Engineer: How does a nanobody grip a mostly helical surface where acidic side chains crowd around hydrophobic ones? The target is a PIN domain-containing protein from Lentisphaerota.

Target sequence: MKLLVGTDILIDVALDRMPFSNDASLLLDKLEMRQADGFIAWHSLSNLYYICSSSVHDRKLKGYIKELLLFLSVSETTTKDAIHALDLNVGDFEDAMQISAAISCKADYMVTRNIRDFKHSPVPAYLPGEMIGIIDRNL

Starting nanobody: QVQLVESGGGLVQPGGSLRLSCAASRSVLFSTTMGWYRQAPGKERESVASHRYLQDPEYADSVKGRFTISRDNAKNTVYLQMNSLKPEDTAVYYCTTYMHRTKEYSWGQGTQVTVSS

In silico complex, binder last:
Amino acid sequence: MKLLVGTDILIDVALDRMPFSNDASLLLDKLEMRQADGFIAWHSLSNLYYICSSSVHDRKLKGYIKELLLFLSVSETTTKDAIHALDLNVGDFEDAMQISAAISCKADYMVTRNIRDFKHSPVPAYLPGEMIGIIDRNL
Amino acid sequence: QVQLVESGGGLVQPGGSLRLSCAASRSVLFSTTMGWYRQAPGKERESVASHRYLQDPEYADSVKGRFTISRDNAKNTVYLQMNSLKPEDTAVYYCTTYMHRTKEYSWGQGTQVTVSS
Repeated sequence: MKLLVGTDILIDVALDRMPFSNDASLLLDKLEMRQADGFIAWHSLSNLYYICSSSVHDRKLKGYIKELLLFLSVSETTTKDAIHALDLNVGDFEDAMQISAAISCKADYMVTRNIRDFKHSPVPAYLPGEMIGIIDRNL
Repeated sequence: QVQLVESGGGLVQPGGSLRLSCAASRSVLFSTTMGWYRQAPGKERESVASHRYLQDPEYADSVKGRFTISRDNAKNTVYLQMNSLKPEDTAVYYCTTYMHRTKEYSWGQGTQVTVSS
């Protein structure tokens, strides 16, 4: 089972954004245990760093990214995928780029807190708590 | 359920050092706060050190500058490096995890640290 992890999930863990970090943190532990195959969009790393750098020291933030990449794979995307993202009917272009990344890695699901923004995604999106339930049932 | 196994306790002279280890039975890197508590004879159990992933470690005032919590994520192990030990550090030291989603603690069985001449 392939899962594209939304940028917001990574930020929730990095900043410990309660109550959202509870489910997000458990989801990352399950992906580290290889209970599903986790993917991220390339640009999500840039947004994660940019958003978190005022609150998390550079060394710690780069350490977090390095630890994520031990078990999360970056979805392979090219110019074609960026053009595809421009054609998606999604109000937030950063979200469109995540959807295009999910399509490129053939993700079965996306996980995000902002499921409303992904309602037109060809890859179904779930809340972290719902995704934990799906993972647990497939074990 | 996480199982925790402490090691590294013992008898040392004042000014000495010990390193406590706590191995967890599975990965809990992102979802827990790991830490150390201690209980001296006739006293209540108290927090010594704790670490929430990506946050700064927290220490009791009585141990700041002398004790350091650290972890080896690949081994699911947390450490307490105790330097400049004093007789008042004599206690049973317990490794803990606090699971934020369930608000539940898991505890080790404890390891004795005795600081005496």

Analyst: It has to cover the hydrophobic groups while giving nearby charges polar partners. All structures and outcomes here are computed, not measured. Numbering runs sequentially along each chain, without an antibody scheme.

Initially, the binder's CDR1 lies against target Asp29, with Phe30 among Leu28, Tyr64 and Phe71. CDR2 meets target Tyr64 and forms salt bridges, and CDR3 reaches target Asp23.

Engineer: What happens with arginine 52 to leucine and aspartate 56 to glycine in CDR2, plus arginine 101 to glutamate in CDR3?

Analyst: Predicted binding is greatly reduced, with no reliable pose. These residues originally form salt bridges to target Asp16, Lys60 and Asp23, respectively. Losing them together, and placing an acid near Asp23, plausibly explains it.

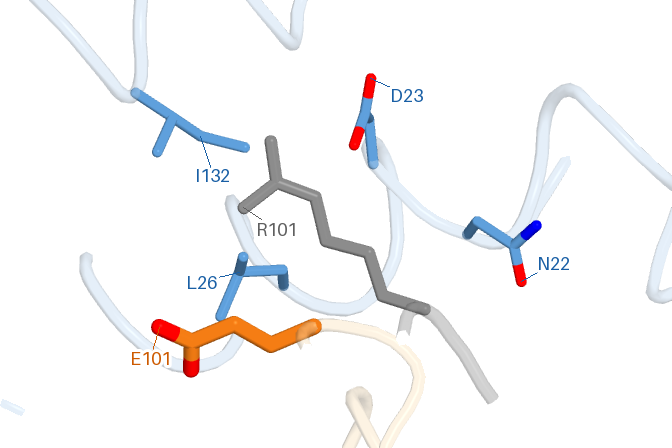
Arginine 101 to glutamate near target Asp23 and Leu26, with the old side chain gray, the new orange and target residues blue. These views use one predicted model apiece and draw its polar contacts as dashes; the text counts only contacts that most of the models share.

Engineer: And phenylalanine 30 to glutamine with tyrosine 53 to histidine?

Analyst: That candidate scores far below the start and finds no dependable placement. Phe30 fills the hydrophobic patch, while Tyr53 rests against target Tyr64 and hydrogen-bonds to Glu67. Smaller, more polar replacements probably cover this surface poorly.

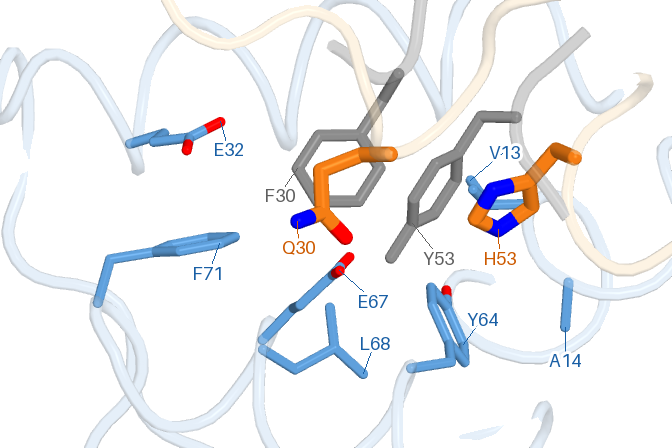
Phenylalanine 30 to glutamine and tyrosine 53 to histidine near target Tyr64, Glu67 and Phe71.

Engineer: Valine 28 to histidine in CDR1, with leucine 54 to arginine in CDR2?

Analyst: It is expected to be a much weaker binder, of uncertain pose. Val28 only grazes target Asp29, but Leu54 sits against target Ala14 and Tyr64, where a long, charged side chain may fit badly.

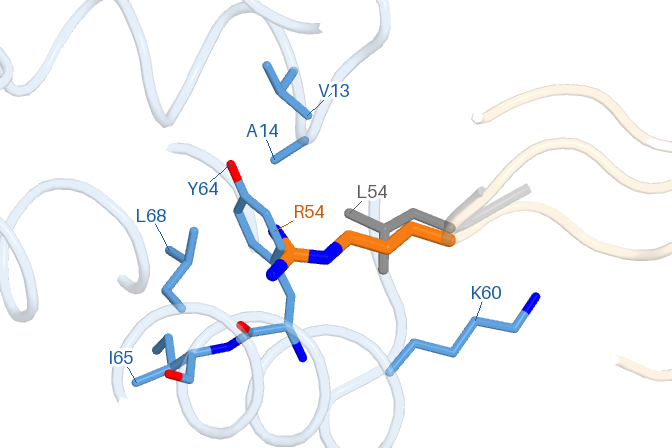
Leucine 54 to arginine, overlaid on the earlier pose, near target Ala14, Lys60 and Tyr64.

Engineer: Phenylalanine 30 to tyrosine, with arginine 101 to tyrosine?

Analyst: Predicted binding is essentially unchanged, so the start remains the running best. Tyr30 preserves phenylalanine's contacts. Tyr101 keeps target Leu26 but loses the Asp23 salt bridge, perhaps offset by new CDR2 contacts with target Ala14, Asp16 and Lys60.

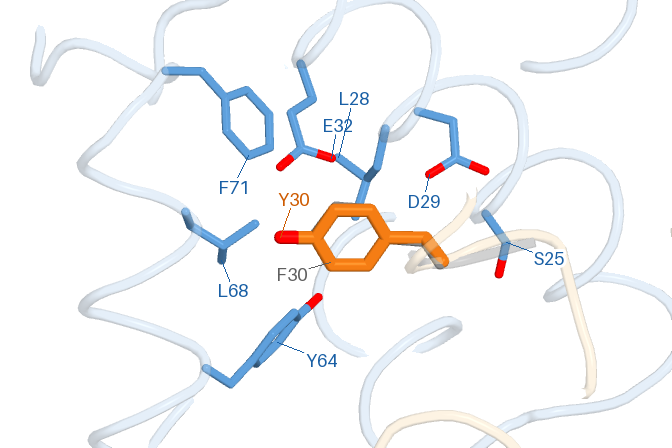
Phenylalanine 30 to tyrosine among target Leu28, Tyr64 and Phe71.

Engineer: Arginine 26 to lysine in CDR1, with arginine 101 to asparagine?

Analyst: This comes out ahead in the prediction and becomes the running best. Lys26 settles against target Met33, which arginine only brushes. Asn101 retains target Leu26 without the salt bridge, so that charge pair appears dispensable. Either substitution could supply the gain.

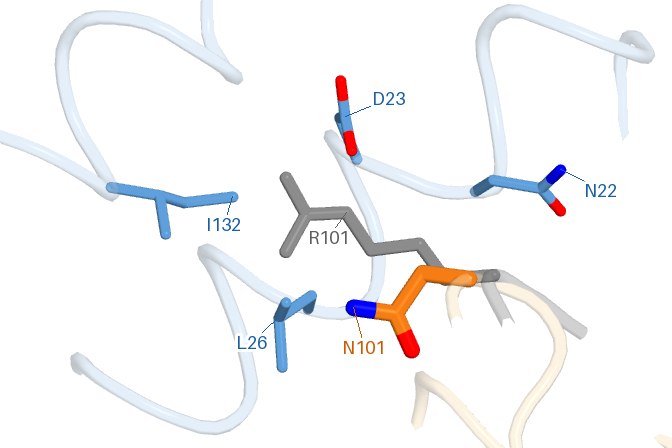
Arginine 101 to asparagine near target Asn22, Asp23 and Leu26.

Engineer: From there, arginine 52 to aspartate and glutamine 55 to serine?

Analyst: The candidate scores far below the running best, without a trustworthy pose. Gln55 merely skims the target around Asp16, whereas Arg52 pairs with that acid. Turning attraction into repulsion is the likelier cause.

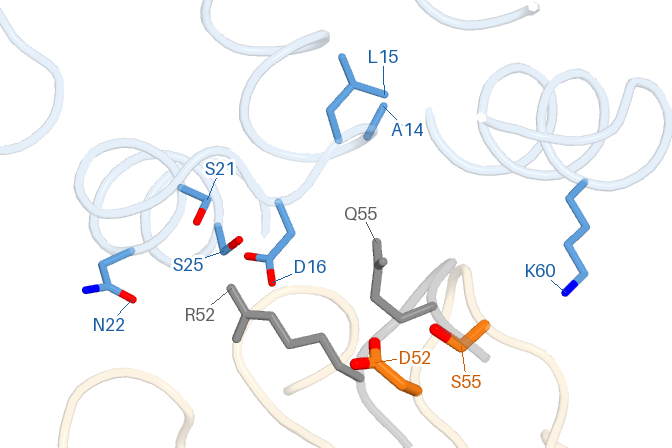
Arginine 52 to aspartate and glutamine 55 to serine near target Ala14, Asp16 and Lys60.

Engineer: Valine 28 to tyrosine, with glutamine 55 to histidine?

Analyst: Predicted binding is improved, and both carry forward. Glancing contacts become substantial: Tyr28 lies against target Asp29 and Met33, and His55 against target Asp16. The rings probably cover more surface, although framework Asn73 loses its packing against target Glu67.

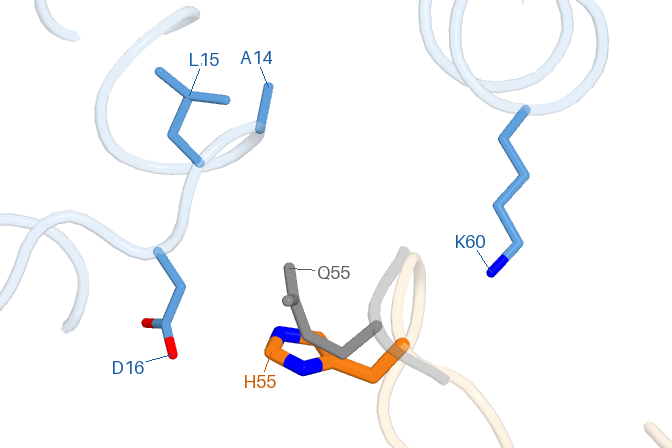
Glutamine 55 to histidine near target Ala14, Leu15 and Asp16.

Engineer: Arginine 52 to glutamine, with leucine 54 to aspartate?

Analyst: This falls far behind in the prediction, and its placement is unresolved. Glutamine cannot form the salt bridge to target Asp16, and aspartate brings charge to leucine's nonpolar spot beside target Ala14 and Tyr64. Both could contribute.

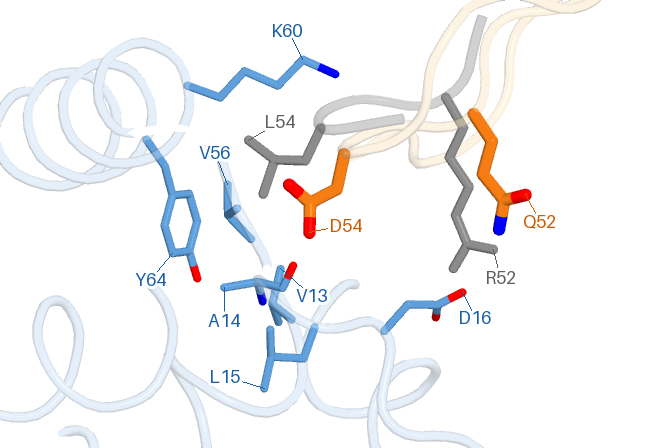
Leucine 54 to aspartate and arginine 52 to glutamine, overlaid on the earlier pose, near target Ala14, Asp16 and Tyr64.

Engineer: Tyrosine 28 to isoleucine, with leucine 29 to proline?

Analyst: A much weaker binder is expected, with no convincing pose. The ring against target Met33 goes. Leu29 also hydrogen-bonds through its backbone to target Asp29, and proline, lacking an amide hydrogen, may disrupt that arrangement.

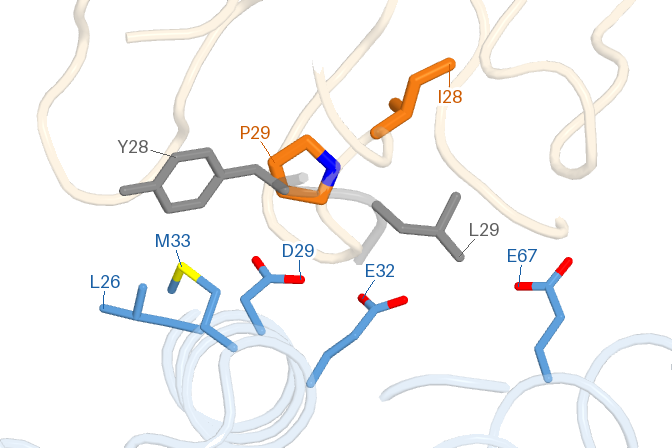
Leucine 29 to proline and tyrosine 28 to isoleucine near target Asp29, Met33 and Glu67.

Engineer: Leucine 29 to glycine, with tyrosine 53 to leucine?

Analyst: Predicted binding drops sharply. Gly29 loses the backbone bond to target Asp29 and the contact with Glu67, while Leu53 fails to hold target Tyr64. The binder's Tyr28 loses its contacts too, and Asn101 its hydrogen bond to target Asp23, suggesting wider loosening.

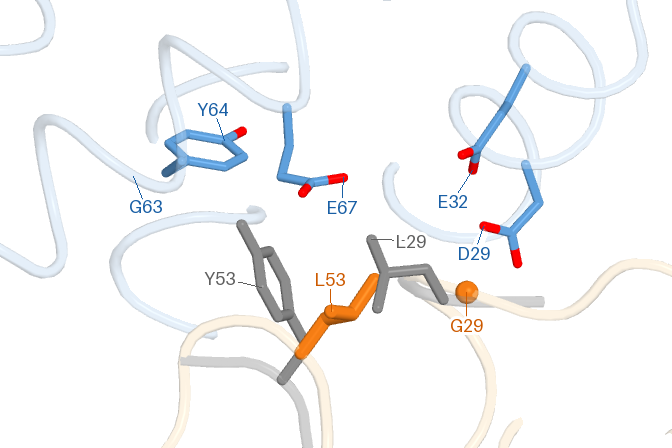
Leucine 29 to glycine and tyrosine 53 to leucine near target Asp29, Tyr64 and Glu67.

Engineer: Tyrosine 28 to threonine, with asparagine 101 to tyrosine?

Analyst: It scores below the running best. Thr28 hardly reaches target Asp29 and misses Met33. Tyr101 keeps target Leu26 but gives up asparagine's contact with Asn22 and hydrogen bond to Asp23. Either loss might matter.

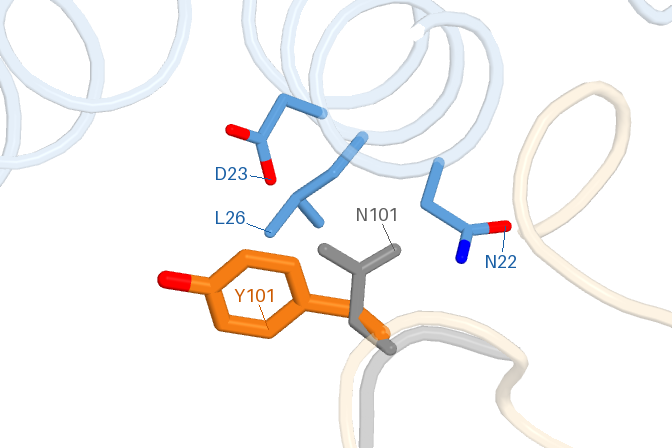
Asparagine 101 to tyrosine near target Asn22, Asp23 and Leu26.

Engineer: Threonine 32 to glycine in CDR1, with tyrosine 98 to phenylalanine and methionine 99 to leucine in CDR3?

Analyst: This is expected to be a stronger binder, and it becomes the running best. None of the old residues holds the target steadily, and of the new ones only Gly32 brushes target Asp29. Asn101 gains a hydrogen bond to the backbone of target Asn22. Altered loop shape is possible, but direct contacts explain little.

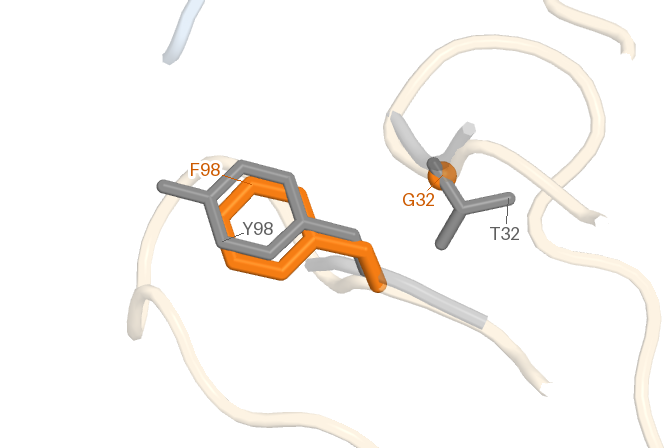
Threonine 32 to glycine and tyrosine 98 to phenylalanine, with no target residue close enough to draw.

Engineer: Tyrosine 28 back to valine, with arginine 52 to lysine?

Analyst: Predicted binding is much reduced. Lys52 keeps the salt bridge to target Asp16, but Val28 loses Met33 and scarcely meets Asp29. The binder's Phe30 also loses target Leu68, and Asn101 its new bond. Keeping the charge is not enough in this combination.

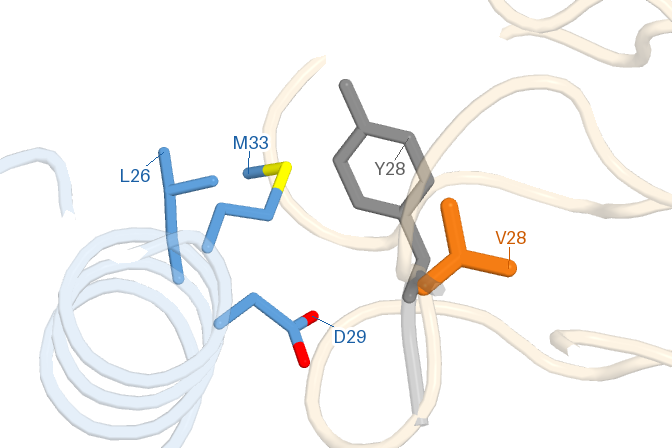
Tyrosine 28 to valine near target Leu26, Asp29 and Met33.

Engineer: Tyrosine 28 to isoleucine, with tyrosine 53 to phenylalanine?

Analyst: It comes out behind in the prediction. Phe53 preserves the contacts with target Tyr64 and Glu67, while Ile28 loses Met33 and only skims Asp29. That points tentatively to position 28, although the binder's Ser31, His55 and Asn101 also shed contacts.

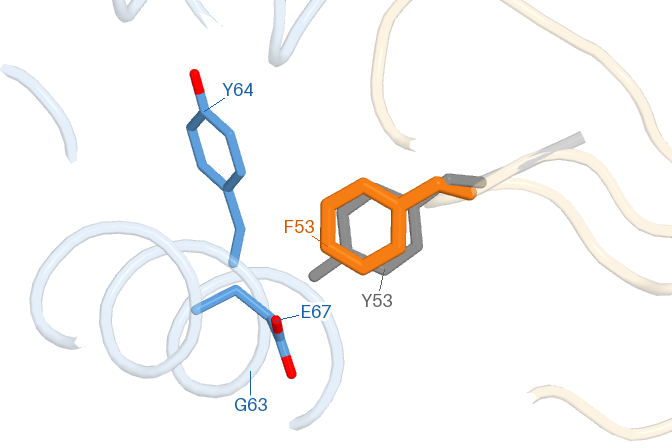
Tyrosine 53 to phenylalanine near target Gly63, Tyr64 and Glu67.

Engineer: Phenylalanine 30 to tyrosine, serine 31 to glycine and tyrosine 53 to aspartate?

Analyst: The candidate scores far lower, with no reliable pose. Tyr30 appears tolerated earlier, so suspicion falls on the others. Glycine removes the hydroxyl that hydrogen-bonds to target Asp29, and aspartate swaps a ring for an acid beside target Glu67.

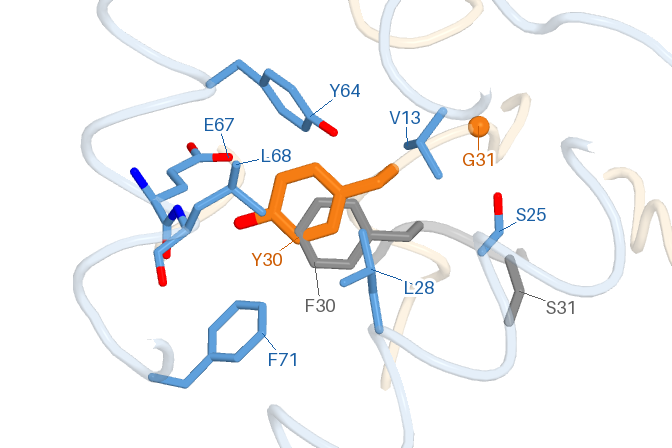
Phenylalanine 30 to tyrosine and serine 31 to glycine near target Ser25, Leu28 and Phe71.

Engineer: Serine 31 to proline, with asparagine 101 to serine?

Analyst: Predicted binding is greatly reduced and the pose is uncertain. Ser31 bonds to target Asp29 through both backbone and side chain, and proline can donate neither bond. Ser101 may also be too short to reproduce asparagine's bonds to target Asn22 and Asp23.

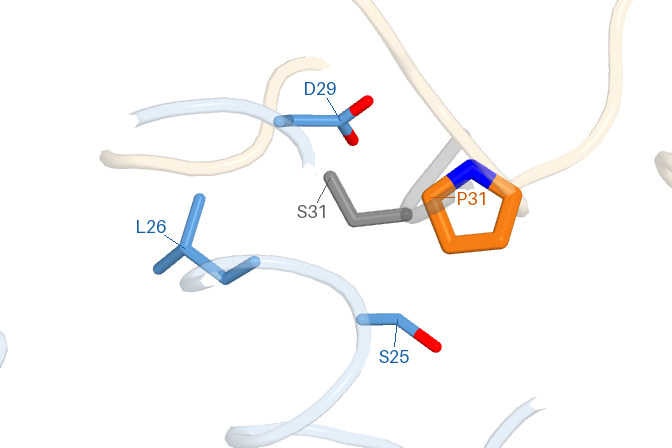
Serine 31 to proline, overlaid on the earlier pose, near target Ser25, Leu26 and Asp29.

Engineer: Serine 31 to histidine, with leucine 54 to valine?

Analyst: This lands far behind in the prediction. His31 keeps the bonds to target Asp29, and Val54 touches target Ala14 as well as Tyr64, so local contacts don't explain it. However, Tyr28 loses target Met33 and Asn101 loses target Asn22, perhaps because histidine's bulk shifts the binder.

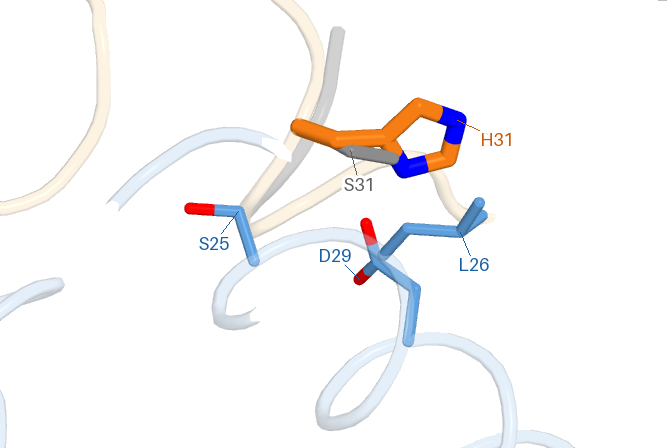
Serine 31 to histidine near target Ser25, Leu26 and Asp29.

Engineer: Which design is best overall?

Analyst: The one carrying Lys26, Tyr28, Gly32, His55, Phe98, Leu99 and Asn101. It scores far above the start, with a confidently predicted interface.

Final sequence: QVQLVESGGGLVQPGGSLRLSCAASKSYLFSGTMGWYRQAPGKERESVASHRYLHDPEYADSVKGRFTISRDNAKNTVYLQMNSLKPEDTAVYYCTTFLHNTKEYSWGQGTQVTVSS

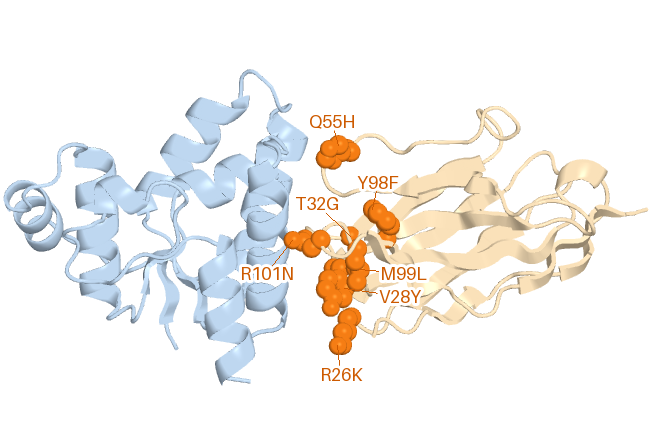
The final complex, with the target pale blue, the binder pale orange and side chains that differ from the start as orange spheres.

Engineer: So what does this target want?

Analyst: Substitutions come in groups, so single-position preferences are inferences. In CDR1, the predictions favor an aromatic ring at 30 for the target's Leu28, Tyr64, Leu68 and Phe71, and tyrosine at 28 over its Asp29 and Met33. Backbone bonds from positions 29 to 31 hold target Asp29, helped by a small hydrogen-bond donor at 31.

In CDR2, they favor arginine at 52 and aspartate at 56 opposite target Asp16 and Lys60, a ring at 53 and leucine at 54 against target Tyr64, and histidine at 55. In CDR3, neutral asparagine at 101 suits target Asn22 and Asp23.

They disfavor acids facing the target's acids, charge at 54, smaller replacements for the rings at 28, 30 and 53, and proline or glycine at 29 or 31.